# Fitting a Minibinder to a LuxR-Family Response Regulator

A protein surface that mixes hydrophobic and charged groups poses a chemical problem: a binder must cover the nonpolar parts without cutting charges off from water and leaving them unpaired. The target here, a bacterial two-component transcriptional response regulator of the LuxR family, presented such a surface to a 72-residue minibinder.

Target sequence: MTIRVLLIDDHDLIRGGLRGAFERDGAFEVVDEAGDLRRGIAAAMSLKPDVIVIDVNLPDGNGLDAAKQLRTELPAVGIVVLTMYDDDEHLFAALEAQASAFVAKSAPTDEVLSAAKHAASSPHAFTAADLSGAMRRRMDPAKPRLSAREQEVLDLLGQGLTIPVLAKRLYISESTAKTYASKLYEKLGANNRSQALVEAVRLGLLKVPVHGR

Starting binder: SNNFDTLEEVVDFIRPLMRGFRGMLSESDIDFRRKLEEIERYFEEEGKNSKRKADEALEELLALIYEFIDSQ

A model of the two together, with the target as the first chain:
């Protein structure tokens, strides 16, 4: 009995290497490959694979949003998120999407194969390297606990957006956006935007480059 | 006590923690798995509908996770 695998990744060399590794292992059959989300989702719905290996960054969208959709449409499917971005934020986004595994593209190929075997047998039991460390960092009582909205405001502030612009982007009033920003600054112990961004990077709440750090 | 103002905010914080903790547990962690299932049930039946009960579920979840981590 072989594990039927669908590969969704737009990097030809990486995808070819994974296909070869899966086929050499002997436990897997790569039933299709896709270089973008549209084709990948269509193949998943048509072929009903046991495991989907999906990259986060694809030409036509975010693979984590697609993982959410695939979990909804194929409740029993194994979902392995393969990513260049191995930070805690992407790990927790994969948890939110109800993925089965989160694996860095820099990881040894054997780790991807092991994750796929896990995803096939236990699609709802999340696994990732250093899951315990990521959980400990997220739960750290010295680390401010930001709401999803406060994190969104922080992310947009980190991208250089002003309060009026980010309010429009988030479909909230400027007054509501100012309230989120004020609470965010208070939680960070900051008196202004620049201090808040520096503190957010120091605490691991923001991974974007903040010039002047 | 948990720095969240709304039910939705607490719920969005809890769900990834429950899933992450389940991922940390092995099949042999029987007592921790049972306690997590009790928290998950309380959350689904009560906590996702009331901020006060969501706050309670979060505090119990955090305590359980810290207990597990300390036991390793």
């Amino acid at each position: 009995m072989t594990i039927r695998v669908l590969l969704i990744d737009d990097h030809d060399l990486i995808r070819g290497g994974l296909r070869g590794a899966f086929e050499r292992d002997g436990a897997f059959e790569v039933v299709d490959e896709a270089g973008d989300l549209r084709r990948g989702i269509a193949a998943a719905m048509s072929l009903k694979p046991d495991v989907i290996v999906i990259d986060v960054n694809l030409p036509d969208g975010n693979g984590l949003d697609a993982a959410k959709q695939l979990r909804t449409e194929l409740p029993a499917v194994g979902i392995v998120v393969l990513t260049m971005y191995d930070d805690d934020e992407h790990l927790f986004a994969a948890l939110e999407a109800q993925a089965s595994a989160f694996v860095a593209k820099s990881a040894p190929t054997d780790e991807v194969l092991s994750a796929a075997k896990h995803a096939a047998s236990s699609p709802h039991a999340f696994t990732a390297a250093d899951l315990s460390g990521a959980m400990r960092r997220r739960m750290d009582p010295a680390k401010p606990r930001l709401s999803a909205r406060e994190q969104e405001v922080l992310d947009l502030l980190g991208q250089g957006l002003t309060i009026p612009v980010l309010a429009k982007r988030l479909y909230i009033s400027e007054s509501t956006a100012k309230t989120y920003a004020s609470k965010l600054y208070e939680k960070l112990g900051a008196n202004n935007r620049s201090q808040a961004l520096v503190e957010a990077v120091r605490l691991g709440l923001l991974k974007v480059p903040v010039h002047g750090r | 006590s948990n720095n969240f103002d709304t039910l939705e905010e607490v719920v969005d914080f809890i769900r990834p923690l429950m899933r992450g903790f389940r991922g940390m547990l092995s099949e042999s962690d029987i007592d921790f798995r049972r306690k997590l299932e009790e928290i998950e049930r309380y959350f689904e039946e009560e906590g996702k509908n009331s901020k006060r009960k969501a706050d309670e579920a979060l505090e119990e979840l955090l305590a359980l996770i810290y207990e597990f981590i300390d036991s390793q």

Nothing was tested at the bench; all structures and effects on binding were a model's predictions. Each candidate carried one replacement in the binder and was compared with the running best, initially the starting design.

## 1. p.Leu62Lys

Leu62, in the binder's third helix, rested against target Met139. Replacing it with lysine was predicted to be helpful, and this candidate became the running best. Lys62 kept that contact, while binder Leu17 gained target Met139, binder Ile69 gained target Ser132, and binder Glu9 lost target Ser147. Lysine may have suited the position by combining a nonpolar stem with a water-compatible tip.

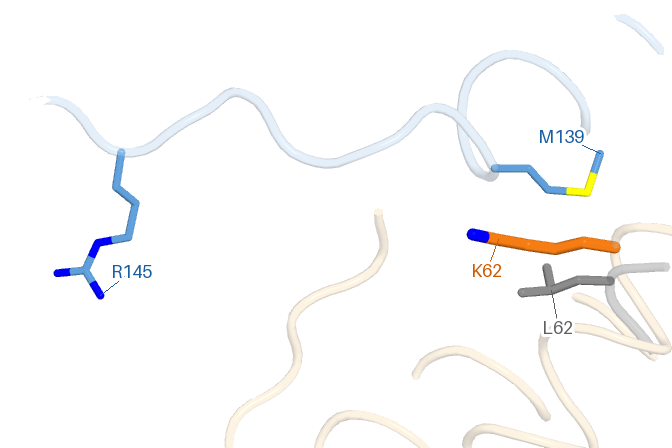
The p.Leu62Lys site with target Met139 and Arg145, showing the old side chain in gray, the new one in orange and target residues in blue. Only one of the repeated predictions is pictured each time, with dashes for its possible hydrogen bonds; some don't hold up in repeat predictions, and the text doesn't count them.

## 2. p.Ser1Phe

Ser1, in the binder's N-terminal loop, only grazed target Pro141. With phenylalanine there, predicted binding was reduced, so serine stayed. The ring did settle against Pro141, and the contacts therefore did not explain the loss.

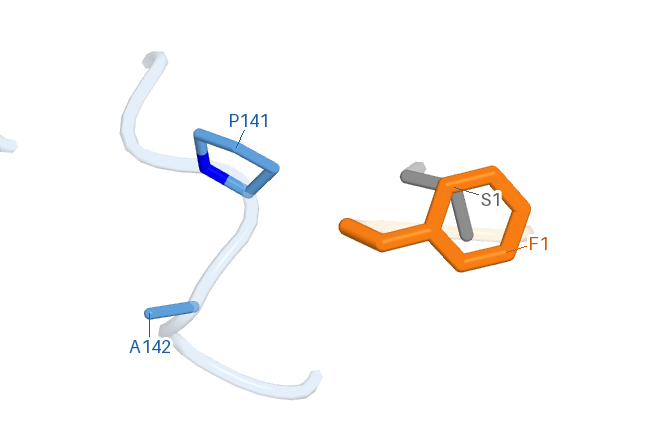
The p.Ser1Phe site with target Pro141 and Ala142, the old binder superimposed on the new pose.

## 3. p.Leu17Glu

Leu17, in the binder's first helix, lay against target Met135, Arg138 and Met139. Glutamate was predicted to be strongly deleterious and was not kept. The model could no longer place the binder reliably. Pressing a carboxylate against the methionines probably cost more than the nearby arginine could repay.

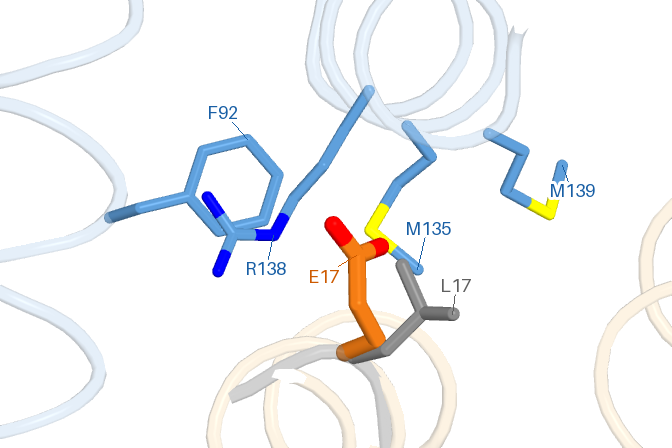
The p.Leu17Glu candidate laid onto the earlier pose, with target Phe92, Met135, Arg138 and Met139.

## 4. p.Phe13Arg

The binder's Phe13, a turn earlier in that helix, leaned on target Arg138. The arginine candidate was less likely to bind, by the model, and was set aside. The pose shifted, Arg13 merely brushed target Met139 and Pro141, and binder Pro16 lost target Glu96. Repulsion from the target's Arg138 was a plausible cause.

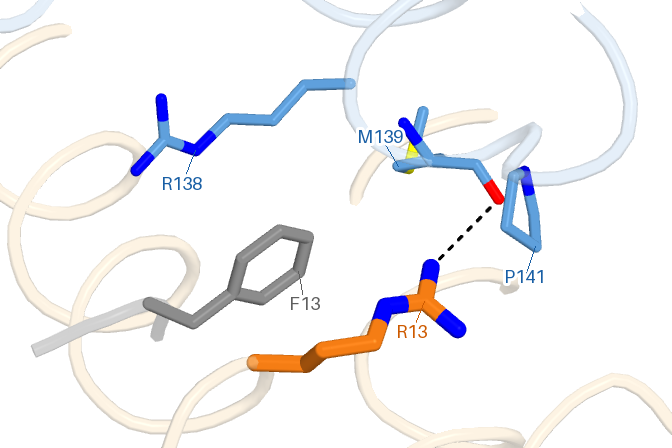
The p.Phe13Arg replacement beside target Arg138, Met139 and Pro141.

## 5. p.Pro16Ile

Pro16, within the binder's first helix, touched target Leu95 and Glu96. Isoleucine improved predicted binding and was carried forward. Ile16 met target Phe92 and Glu96, and binder Ile69 gained contact with target Arg136. The branched side chain probably fitted this partly nonpolar patch better, and restoring the backbone NH that proline lacks may have steadied the helix.

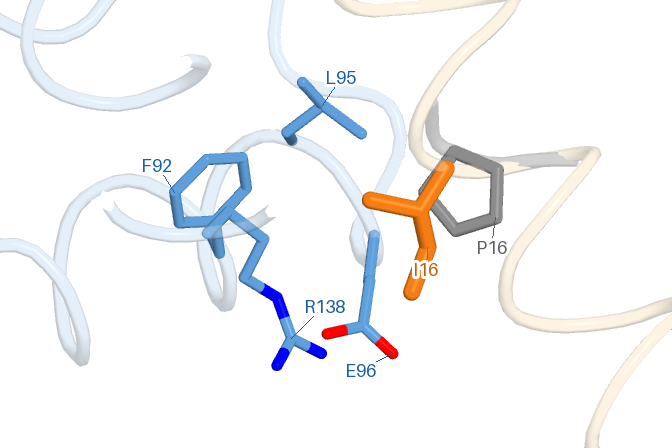
The p.Pro16Ile site with target Phe92, Leu95, Glu96 and Arg138, the old binder overlaid on the new pose.

## 6. p.Phe13Glu

Binder Phe13 still lay against target Arg138. Glutamate in its place was predicted to be beneficial and entered the running best. Glu13 preserved the contact and formed salt bridges with target Arg138 and Arg145, while binder Ile16 also reached Arg138. Charge complementarity would explain why glutamate and arginine had opposite effects here.

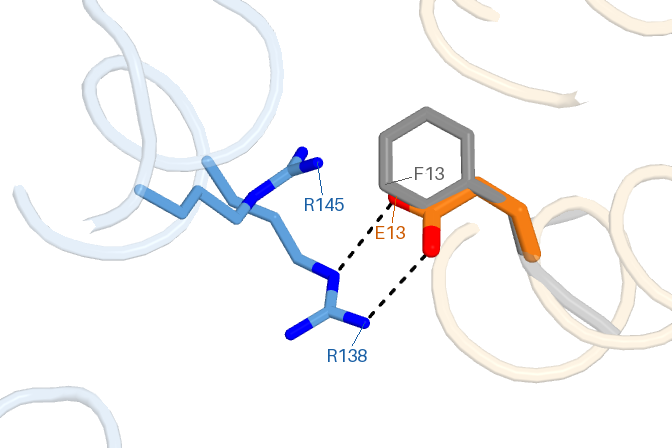
The p.Phe13Glu replacement with target Arg138 and Arg145.

## 7. p.Gly23Ser

Gly23, in the binder's first helix, made glancing contact with target Phe126 and Leu131. Serine left predicted binding essentially unchanged and was not adopted. Ser23 sat against Phe126, but binder Arg19 lost contact with target Gln98 and its hydrogen bonds to the backbone of target Leu95 and Ala99. Gains and losses may have balanced, or mattered little.

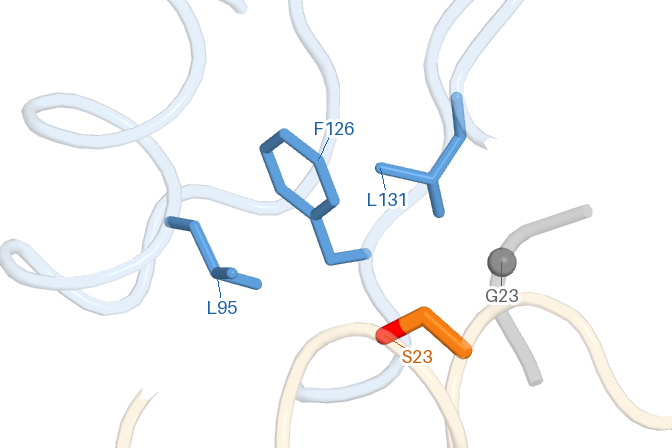
The p.Gly23Ser replacement near target Leu95, Phe126 and Leu131.

## 8. p.Glu13Tyr

Binder Glu13 was paired with target Arg138 and Arg145. Tyrosine was predicted to be harmful, so glutamate remained. Tyr13 hydrogen-bonded to the Arg138 backbone and lay against Arg145, but the salt bridges disappeared, as did binder Ile16's contact with Arg138. A neutral ring was apparently a poor substitute for a negative charge.

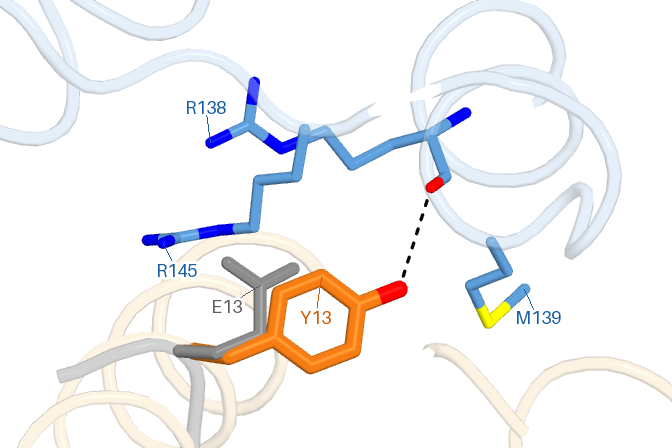
The p.Glu13Tyr replacement with target Arg138, Met139 and Arg145.

## 9. p.Gly20Leu

Gly20, in the binder's first helix, scarcely reached target Leu95, Leu131 and Met135. Leucine reduced predicted binding and was dropped. Leu20 contacted target Phe92, Leu95, Glu96 and Met135, and binder Arg19 gained a salt bridge to Glu96. However, binder Ile16 lost target Phe92, Glu96 and Arg138, suggesting that the added bulk displaced a well-seated neighbor.

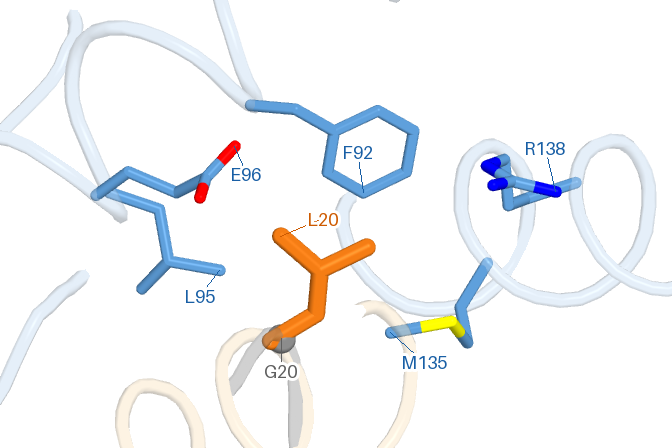
The p.Gly20Leu site with target Phe92, Leu95, Glu96, Met135 and Arg138, the old binder laid onto the new pose.

## 10. p.Tyr66Gln

Tyr66, in the binder's third helix, lay alongside target Arg136 and Met139. Glutamine was predicted to be neutral, and the running best stood. Gln66 retained only a faint contact with Met139, so the aromatic ring seemed to contribute little overall.

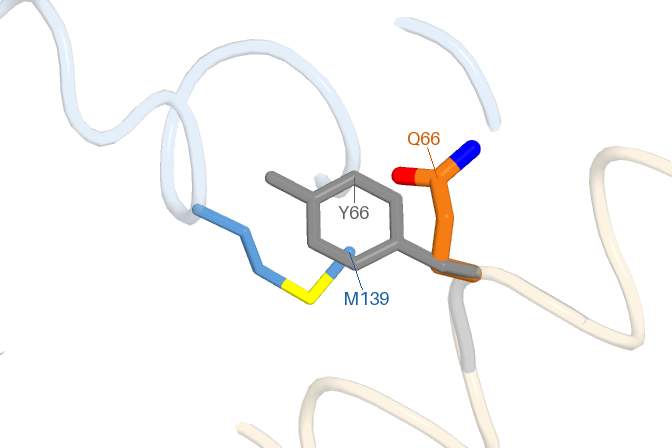
The p.Tyr66Gln site with target Met139, the old binder superimposed on the new pose.

## 11. p.Arg19Tyr

Arg19, in the binder's first helix, hydrogen-bonded to the target backbone at Leu95, Ala99 and His124 and touched target Leu95 and Gln98. Tyrosine was predicted to be harmless but was not retained. Tyr19 contacted target Leu95, Gln98, His124 and Phe126 and hydrogen-bonded to the backbone of Gln98 and Ala99, perhaps an even exchange.

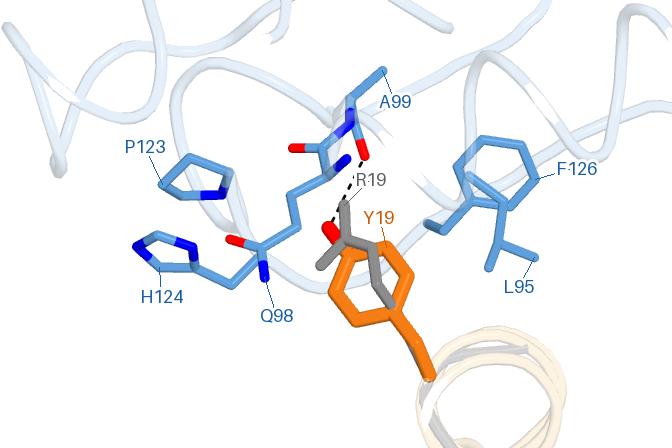
The p.Arg19Tyr site with target Leu95, Gln98, Ala99, His124 and Phe126, the old binder overlaid on the new pose.

## 12. p.Ile16Tyr

Binder Ile16 sat among target Phe92, Glu96 and Arg138. With tyrosine, the candidate was much less likely to bind, by the model, and isoleucine stayed. Tyr16 touched and hydrogen-bonded to Glu96 but lost Phe92 and Arg138. The long, flat side chain probably could not fit where the compact one had.

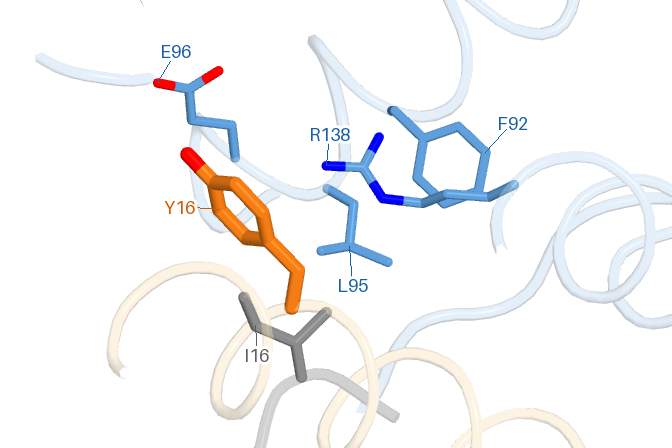
The p.Ile16Tyr replacement among target Phe92, Leu95, Glu96 and Arg138.

## 13. p.Asp12Arg

Asp12, in the binder's first helix, had no lasting target contact, although it had lain near target Glu96 in the starting design. Arginine was predicted to be helpful and joined the running best. Arg12 formed a salt bridge with Glu96, and binder Arg19 gained a hydrogen bond to the backbone of target Ala125. Reversing the charge likely turned a possible repulsion into an attraction.

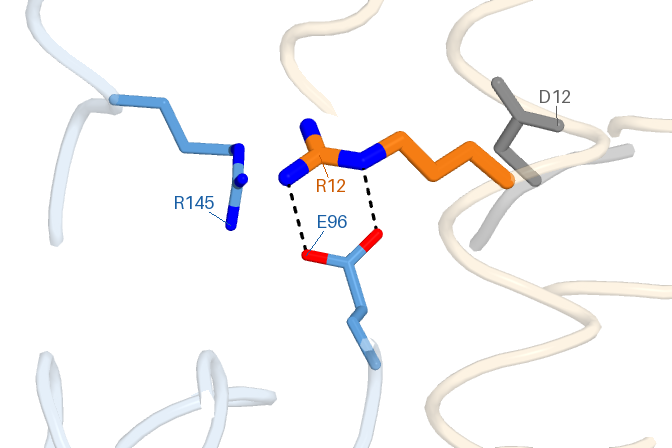
The p.Asp12Arg replacement with target Glu96 and Arg145.

## 14. p.Asn3Pro

Asn3, in the binder's N-terminal loop, skimmed target Lys143, Pro144 and Arg145. Predicted binding was about the same with proline, so asparagine remained. Pro3 rested on Arg145, and its backbone hydrogen-bonded to target Lys187. Contacts from a presumably mobile terminus may have been worth little.

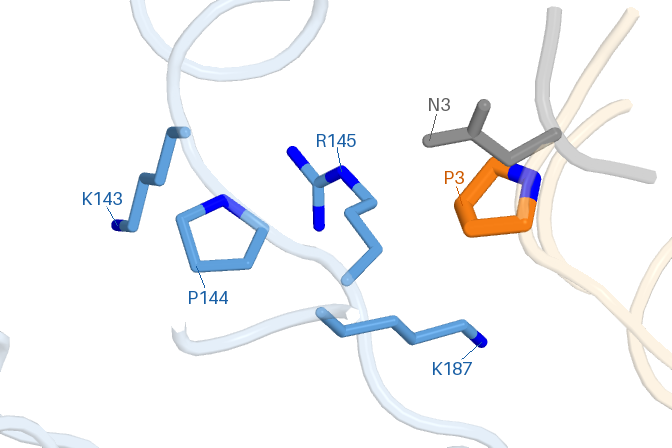
The p.Asn3Pro replacement near target Lys143, Pro144, Arg145 and Lys187.

## 15. p.Lys62Glu

Binder Lys62 lay against target Met139. Glutamate was predicted to be neutral, and lysine was kept. Glu62 maintained that contact and added a salt bridge to target Arg145, while binder Asp5 approached the like-charged target Glu150. Since either charge served, lysine's earlier advantage over leucine may have reflected polarity more than the sign of the charge.

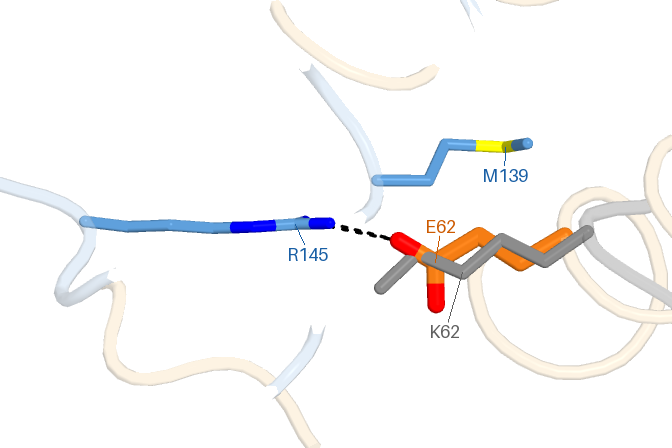
The p.Lys62Glu replacement beside target Met139 and Arg145.

## 16. p.Ile16Gly

Binder Ile16 now contacted target Phe92, Leu95, Glu96 and Arg138. Glycine sharply reduced predicted binding and was rejected. Only a marginal contact with Leu95 survived. Removing the side chain probably left a gap and loosened the helix; together with proline and tyrosine, this pointed to a narrow preference in size and shape.

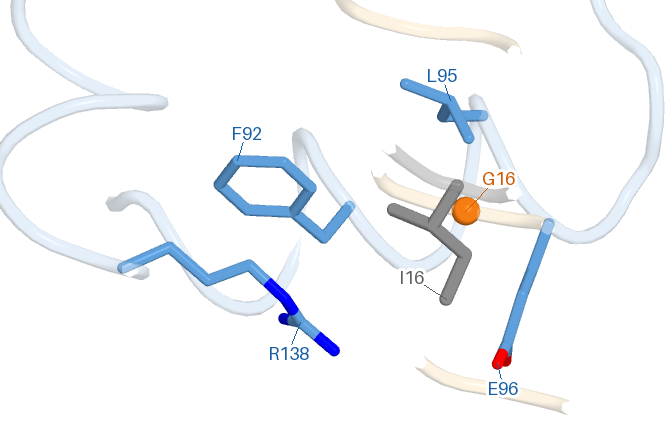
The p.Ile16Gly replacement with target Phe92, Leu95, Glu96 and Arg138.

## 17. p.Arg19Ile

Binder Arg19 hydrogen-bonded to the target backbone at Leu95, Ala99, His124 and Ala125, and rested against target Leu95 and Gln98. Isoleucine was predicted to be harmless, and the running best was left as it was. Ile19 kept only nonpolar contact with Leu95. The hydrogen bonds apparently brought little net benefit, possibly because they merely replaced bonds to water.

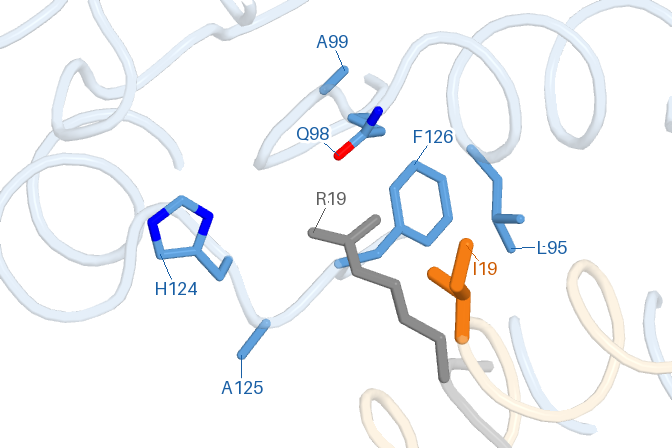
The p.Arg19Ile replacement near target Leu95, Gln98, Ala99, His124, Ala125 and Phe126.

## The overall best and what the target favored

Candidate 13 was the overall best, combining p.Leu62Lys, p.Pro16Ile, p.Phe13Glu and p.Asp12Arg. Its predicted binding was greatly improved over the start, and its interface was modelled with confidence.

Final binder: SNNFDTLEEVVREIRILMRGFRGMLSESDIDFRRKLEEIERYFEEEGKNSKRKADEALEELKALIYEFIDSQ

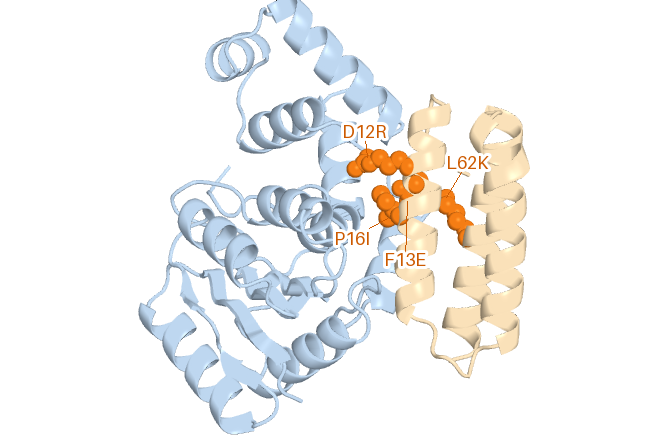
The whole final complex, with the target in pale blue, the binder in pale orange and side chains differing from the start as orange spheres.

The predictions favored a first helix with medium-sized aliphatic side chains at its center: binder Ile16 against target Phe92 and Leu95, and binder Leu17 against target Met135 and Met139. Beside them, they favored complementary charges, positive at binder position 12 for target Glu96 and negative at position 13 for target Arg138 and Arg145.

On the third helix, binder position 62 suited a long side chain of either charge. Binder positions 3, 19, 23 and 66 tolerated the replacements tried. Binder Met24, Ile65, Ile69 and Asp70 also contacted the target, but their importance was not tested.

The predictions argued most strongly against glutamate at binder position 17 and against tyrosine or glycine at 16. They also disfavored proline at 16, a positive or aromatic side chain at 13, and hydrophobic bulk at 1 or 20. Overall, they favored a closely fitting nonpolar center bordered by matched charges over simply adding contacts.